# Reshaping a minibinder for a GAF domain

The target is a GAF domain-containing protein from Calditrichota.

Target sequence: MNSTSAPQVSDTPRVKTINDPWTRSLNQFMDELNDTVEYESGSLFLFENGTQSLKEVASKGDGIDFISSVSFPMGTGLSAWVAQKGKMVYLSDIHRGSRHGLNPIRSYLSLPLEISNRIIGVLNLGHTIPDAFSNSKLKKIQELSKEITRKIYNRRYLGFNSDDATDFVD

Starting binder: DLREKLRKFYSENAKKLKESKIEVEREYVGDEEIIKIKISDKSKKSSKISLSDLLELIKEIADIFFDDDDDD

Predicted starting complex, target first:
């Protein structure tokens, strides 16, 4: 019985399934990170090639929080500061009262993705529990972030350009 | 020197900080120095500091901690 139709033959196959192992790798990293250090909201930003603009290329979780507004491009958010300075910042206990009722982020981490003395992006993690990232978890996050940073760097050397990363935004 | 820069920071931002308390502690995670920041709102009735102002204060105080390590 072949009434279960083949996967969406009319779909645009070039976009979804064939040439997107890169998106799968980024999403897999976010999943593996969450399995290891448990976070509520996570986002991965990379610099667009030839620009100083950070673009979100992967995310996980429901992220309505006041910190996620740091996607402002022109160096106005914490992620932009982290990318400029190359320093990790951990907001270990954010308590601003009950005004942030839906899914309030109580701890937030922003760390640069650095390789060969160059920052190529920023990883942001948030949790609704204060001080959710103990020092041992912070160390593990740093180790895992180095792995994804090498993967991103190696992709650049294999000839992919920023236009491929931009297609991931859509 | 760090202490004087911090006192200046708190003095210059006293009005904003009266409604928010920002506590900063330098820590090491493995070989990496990080800044651990705790934020509480002293005004329970309303938060008068905007999110952008809060983020700017976080960046400013983090600058003090990292720049005062004298990578000059």
């Amino acid at each position: 019985m072949n009434s279960t139709s083949a996967p969406q033959v009319s779909d645009t196959p070039r976009v979804k399934t064939i040439n997107d192992p890169w998106t799968r790798s980024l999403n897999q990293f976010m999943d593996e990170l969450n399995d290891t250090v448990e976070y509520e909201s996570g986002s991965l930003f990379l610099f667009e090639n030839g620009t100083q603009s950070l673009k979100e290329v992967a995310s996980k979780g429901d992220g309505i929080d006041f910190i996620s507004s740091v996607s402002f491009p022109m160096g106005t958010g914490l992620s932009a500061w982290v990318a400029q300075k190359g320093k990790m910042v951990y907001l270990s206990d954010i308590h601003r009262g009950s005004r942030h009722g839906l899914n309030p982020i109580r701890s937030y981490l922003s760390l640069p993705l650095e390789i060969s003395n160059r920052i190529i992006g920023v990883l942001n993690l948030g949790h609704t529990i204060p001080d959710a990232f103990s020092n041992s978890k912070l160390k593990k996050i740093q180790e895992l972030s180095k792995e994804i940073t090498r993967k991103i760097y190696n992709r650049r050397y294999l000839g992919f350009n920023s236009d491929d990363a931009t297609d991931f935004v859509d | 020197d760090l202490r004087e820069k911090l006192r200046k920071f708190y003095s210059e931002n006293a009005k904003k900080l009266k409604e928010s308390k920002i506590e900063v502690e330098r820590e090491y995670v493995g070989d990496e120095e990080i800044i651990k920041i705790k934020i509480s709102d002293k005004s329970k009735k309303s938060s008068k500091i905007s999110l952008s102002d809060l983020l700017e204060l976080i960046k400013e105080i983090a600058d003090i901690f990292f720049d005062d390590d004298d990578d000059d």

Every structure and outcome here is a computed prediction, untested by experiment.

## The binder's second strand

Q: The first template, the design to beat, is the starting binder. Its Lys38 rests on target Asp93, and its Ile49 backbone hydrogen-bonds to target Arg96. What do Lys38Ser and Ile49Leu do together?

A: The mutant scores below the template. Ser38 only grazes target Ser92 and Asp93, and Leu49 has no lasting contact. Lost packing may be the cost, though either change could be responsible.

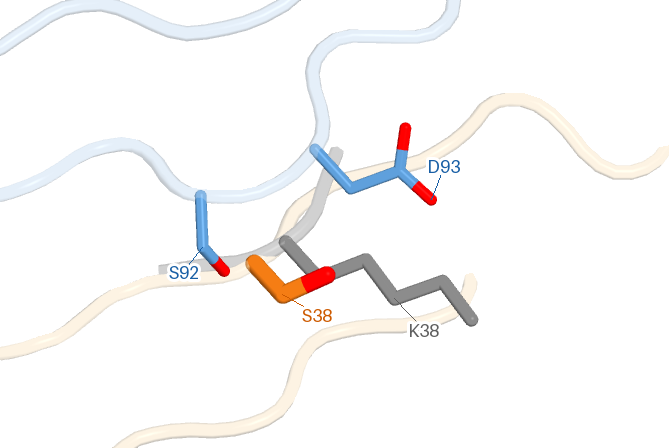
Lys38Ser beside target Ser92 and Asp93, with the old side chain gray, the new one orange and target residues blue. Only one of the repeated predictions is pictured each time, with dashes for its possible hydrogen bonds; the discussion ignores those that don't recur across predictions.

Q: Binder Lys36 lies against target Tyr90 and Ser92, while binder Asp41 pairs backbones with target His95. How do Lys36Glu and Asp41Tyr fare?

A: They are predicted to be strongly deleterious. No reliable binding arrangement emerges, so contacts cannot separate the charge reversal from the added bulk.

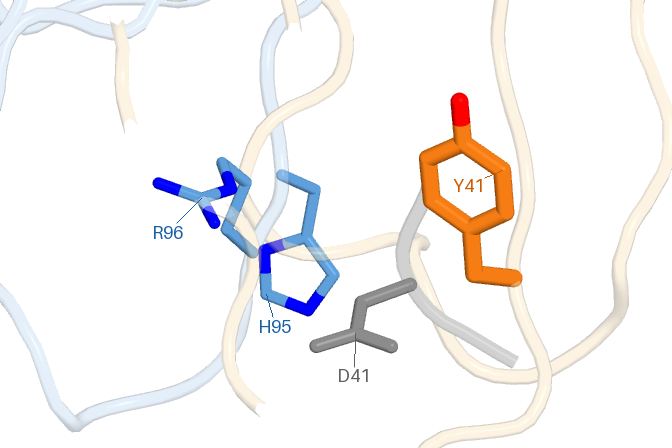
Asp41Tyr, overlaid on the earlier pose, with target His95 and Arg96.

Q: What if the same two residues shrink, through Lys36Gly and Asp41Ser?

A: This mutant scores far below the template and cannot be placed with confidence. Glycine may both remove packing and loosen the strand, but its effect is not isolated.

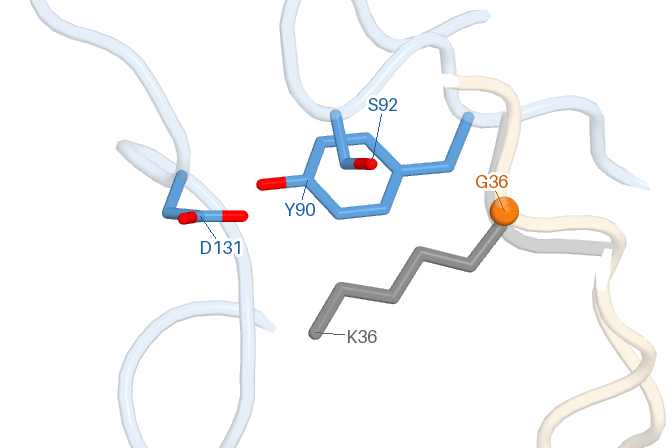
Lys36Gly with target Tyr90, Ser92 and Asp131.

Q: Binder Ile35 shares a backbone hydrogen bond with target Tyr90. What follows from Ile35Phe?

A: The change is predicted to be deleterious. The bond survives and the ring reaches target Val89, so the contacts leave the decline unexplained.

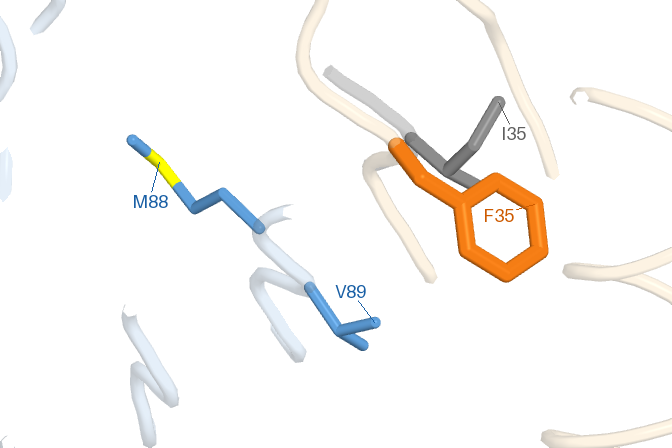
Ile35Phe with target Met88 and Val89.

Q: How does Lys36Tyr do alone, replacing the lysine that lies across target Tyr90 and Ser92?

A: It scores far below the template, and the modelled pose becomes uncertain. Position 36 thus matters by itself, perhaps because lysine's flexibility or positive charge suits this surface.

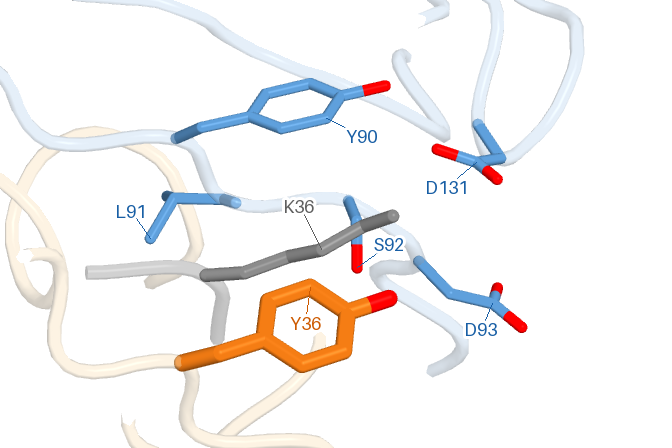
Lys36Tyr, overlaid on the earlier pose, near target Tyr90, Ser92 and Asp131.

## The second helix and its neighbouring strand and loop

Q: Binder Ile34 touches target Met88, and binder Phe66 leans on target Trp81 and Lys87. What happens with Ile34Val and Phe66Ala?

A: The mutant scores above the template and replaces it. Both smaller residues keep their partners, binder Ile35 gains backbone pairing with target Met88, and binder Glu33 forms a salt bridge to target Lys87. Less bulk may let the strand settle closer, though neither change can claim sole credit.

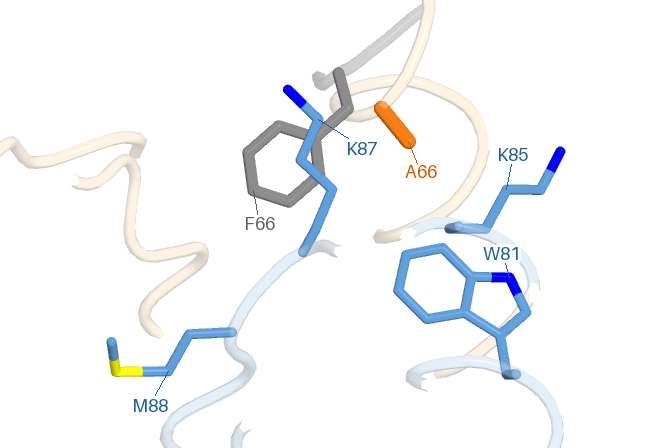
Phe66Ala with target Trp81, Lys85, Lys87 and Met88.

Q: Binder Asp1 has no stable contact, while Glu33 now holds that salt bridge. What comes of Asp1Ser and Glu33Ala?

A: The pair is predicted to be beneficial and joins the template. Ala33 merely brushes target Met88, while binder Ser47 bonds to target Arg96 and binder Leu54 meets target Phe66. The bridge appears dispensable, but the source of the gain is unclear.

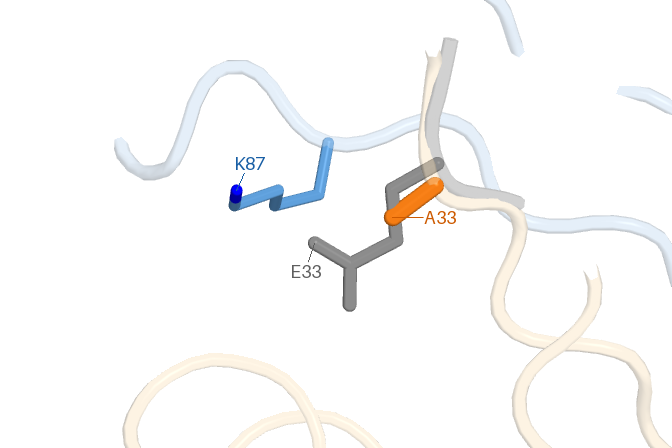
Glu33Ala with target Lys87.

Q: Binder Lys44 skims target Gly97 and Ser98. Binder Asp63 touches and hydrogen-bonds to target Trp81 and forms a salt bridge with target Lys85. How do Lys44Val and Asp63Glu compare?

A: They score far below the template, with no dependable pose. Glutamate keeps the charge, but its extra length may misplace the carboxylate. The loop change could also contribute.

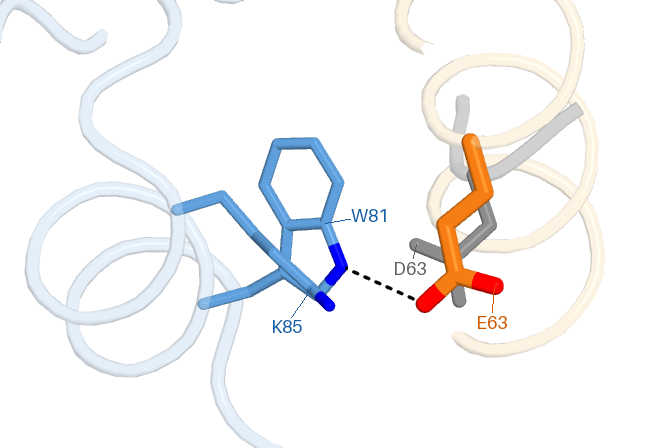
Asp63Glu with target Trp81 and Lys85.

Q: Leu51, early in the binder's second helix, sits against target Phe66. What does Leu51Asn do?

A: This mutant scores above the template and takes its place. Asn51 hydrogen-bonds to target Arg96, whose backbone gains a bond from binder Lys48 as the link from binder Ser47 disappears. A polar amide probably suits this spot beside arginine better than leucine does.

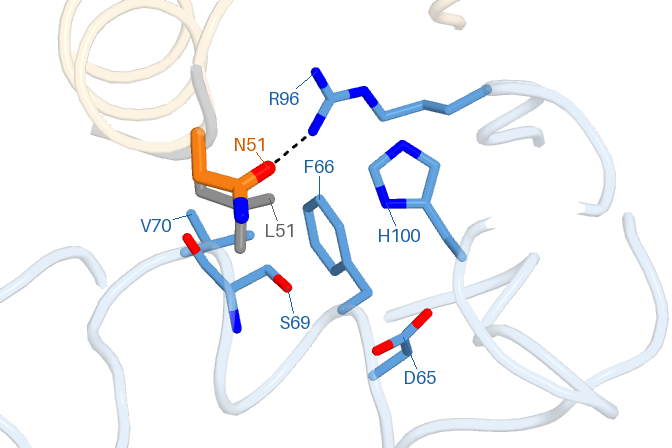
Leu51Asn near target Phe66, Ser69, Val70 and Arg96.

Q: Binder Lys48 now bonds to the target's Arg96 backbone, while Lys15, in the binder's first helix, has no regular partner. What about Lys15Asp with Lys48Tyr?

A: The prediction is strongly deleterious. Tyr48 loses the bond and only grazes target Arg99, and binder Glu27 and Tyr28 release target Asn135. These losses may explain the drop, but cannot be assigned to one change.

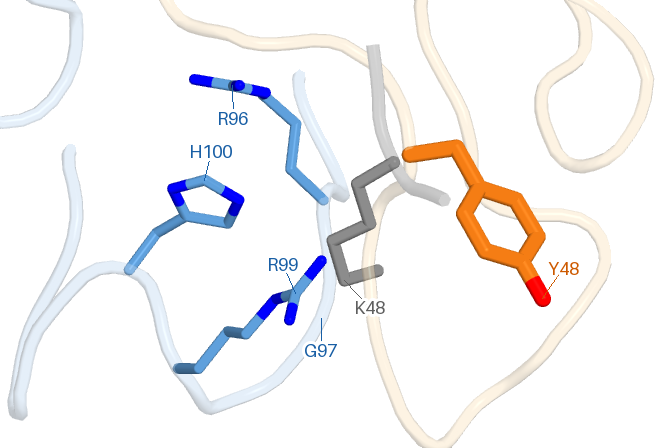
Lys48Tyr with target Arg96, Gly97, Arg99 and His100.

Q: Binder Lys59 rests on target Trp81. Where does Lys59Leu land?

A: It scores about level with the template and is not kept. Leucine touches target Leu78 as well as Trp81, but binder Lys48 loses its bond and binder Leu55 leaves target Gly77. Gains and losses may cancel.

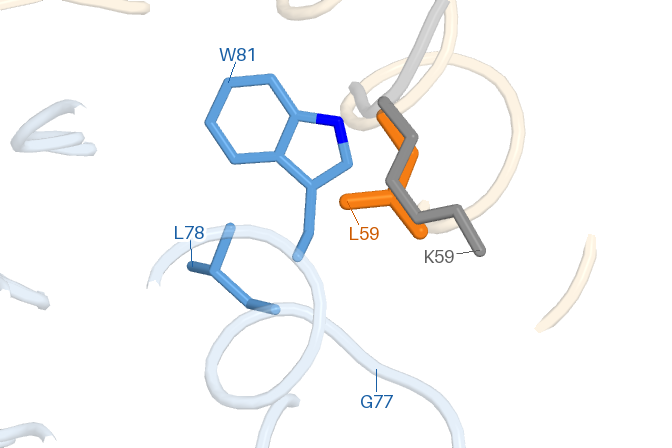
Lys59Leu with target Gly77, Leu78 and Trp81.

## Charged side chains along the strands

Q: Glu27, on the binder's first strand, hydrogen-bonds to target Asn135, and binder Lys36 still covers target Tyr90 and Ser92. What do Glu27Leu and Lys36Trp bring?

A: The mutant scores far below the template. Trp36 keeps both partners and adds a hydrogen bond to Ser92, yet binder residues 27 and 28 lose their bonds to target Asn135. Leucine's nonpolar side chain, the loss of lysine, or both may be responsible.

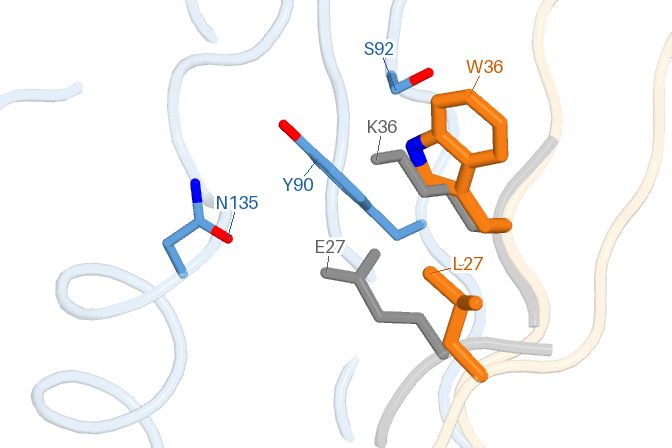
Lys36Trp and Glu27Leu with target Tyr90, Ser92 and Asn135.

Q: Binder Lys38 contacts target Asp93, and binder Lys59 contacts target Trp81. How does Lys38Arg fare alongside Lys59Leu?

A: The combination is predicted to be neutral, so the template stays. Arg38 forms salt bridges with target Asp93 and Asp131 and bonds to target Ser92, while Leu59 again reaches target Leu78. The new polar contacts may only repay the cost of displacing water.

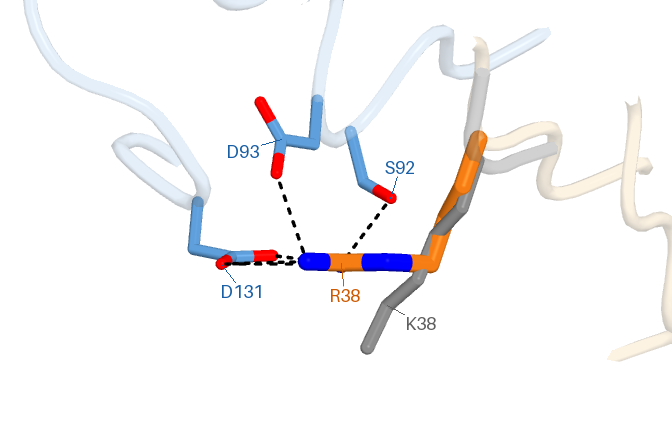
Lys38Arg with target Ser92, Asp93 and Asp131.

Q: Binder Asp41 pairs with the backbone of target His95. What if Asp41Glu accompanies Lys59Leu, the change beside target Trp81?

A: The mutant scores much like the template and is set aside. Glu41 keeps the pairing, touches target Gly97 and forms a salt bridge with target Arg96, and Leu59 spreads onto target Gly77 and Leu78. Binder Lys48 loses its bond, possibly offsetting these additions.

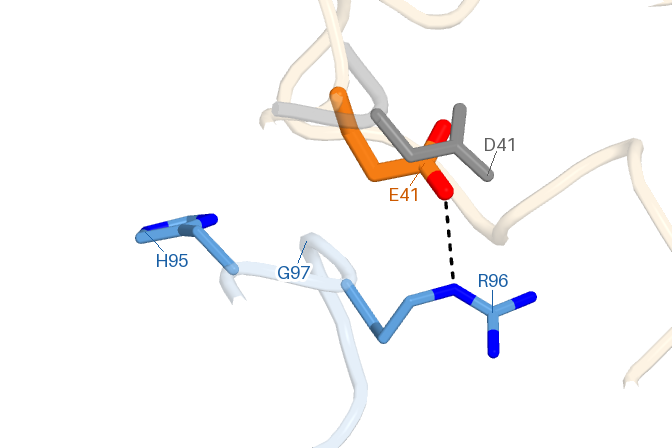
Asp41Glu with target His95, Arg96 and Gly97.

## The helices and the rim of the interface

Q: Binder Asp63 engages both Trp81 and Lys85 of the target. What is the effect of Asp63Arg?

A: It is predicted to be strongly deleterious. Arginine hardly reaches Trp81, and both the hydrogen bond and the salt bridge vanish. Together with the glutamate mutant, this suggests a need for a short acidic side chain.

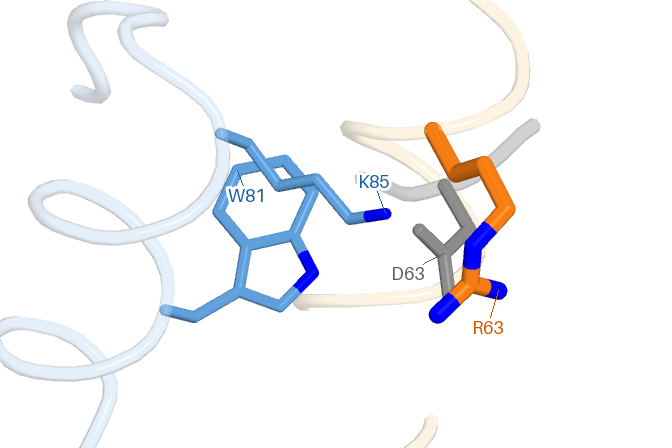
Asp63Arg with target Trp81 and Lys85.

Q: Arg3, in the binder's first helix, makes no sustained contact with the target. What does Arg3Glu do?

A: The prediction is neutral, and the template stands. Glu3 also stays clear of the target, which probably explains why this charge reversal is tolerated.

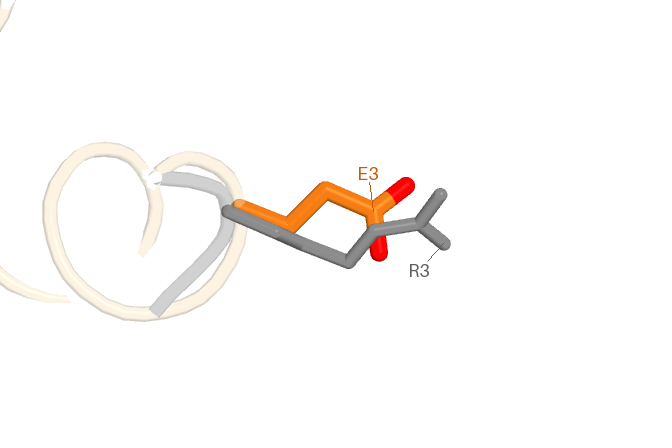
Arg3Glu, with no target residue close enough to draw.

Q: Binder Glu27 bonds to target Asn135, while binder Lys44 now lacks a consistent partner. How do Glu27Asp and Lys44His perform?

A: They score roughly even with the template and are not adopted. Asp27 retains the bond, and His44 brushes target Ser98. Target Asn135 also trades a bond from binder Tyr28 for one from binder Lys36. Either acid seems adequate at position 27.

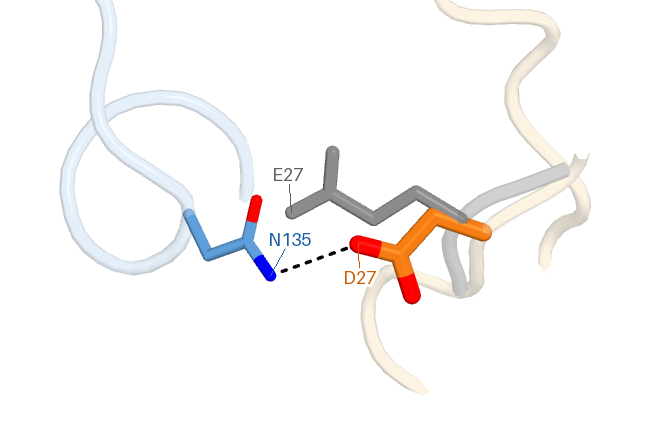
Glu27Asp with target Asn135.

Q: Binder Lys59 and Ala62 both lie against target Trp81. What results from Lys59Arg and Ala62Met?

A: The pair is predicted to be neutral and is not carried forward. Arg59 shifts to target Phe72, and Met62 reaches target Phe72, Leu78, Trp81 and Val89. Binder Ile58 leaves target Leu91, so the added bulk may simply redistribute the packing.

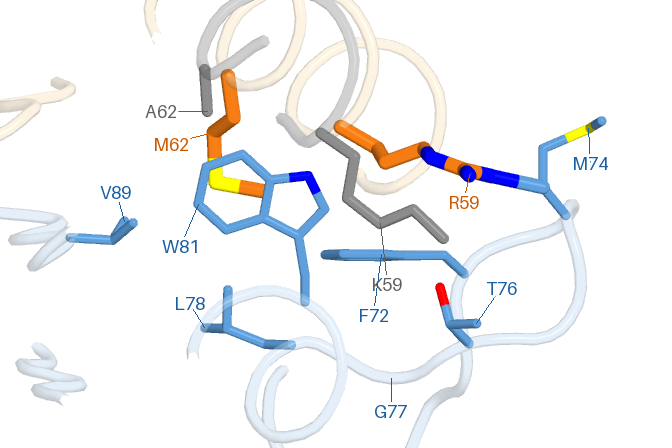
Ala62Met and Lys59Arg near target Phe72, Leu78, Trp81 and Val89.

## The whole interface

The best design carries Asp1Ser, Glu33Ala, Ile34Val, Leu51Asn and Phe66Ala. It scores far above the start, and its interface is predicted with confidence.

Final binder: SLREKLRKFYSENAKKLKESKIEVEREYVGDEAVIKIKISDKSKKSSKISNSDLLELIKEIADIFADDDDDD

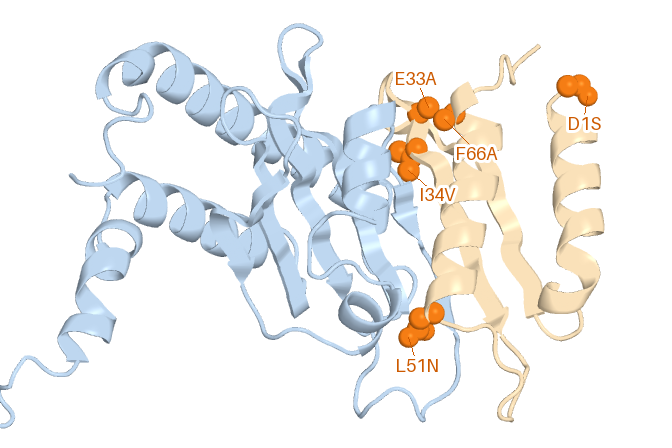
The final complex, with the target pale blue, the binder pale orange and side chains that differ from the start as orange spheres.

The predictions favor a binder strand whose residues 35, 37, 39 and 41 pair backbones with the target between Met88 and His95. Along that strand, they prefer isoleucine to phenylalanine at 35, lysine at 36 and probably a long basic residue at 38, facing target Asp93.

On the binder's second helix, they favor Asn51 beside target Arg96 and Asp63 at target Trp81 and Lys85. Between these, binder Leu55 and Ile58 cover the hydrophobic target residues Phe72, Leu78 and Leu91. Smaller residues at binder positions 33, 34 and 66 are favored, as are an acid at 27 and lysine at 48, although this evidence comes from paired changes.

The predictions argue most clearly against replacing binder Lys36 or Asp63. They also give little reason to add bulk or salt bridges for their own sake, since several mutants gain contacts without scoring above the template.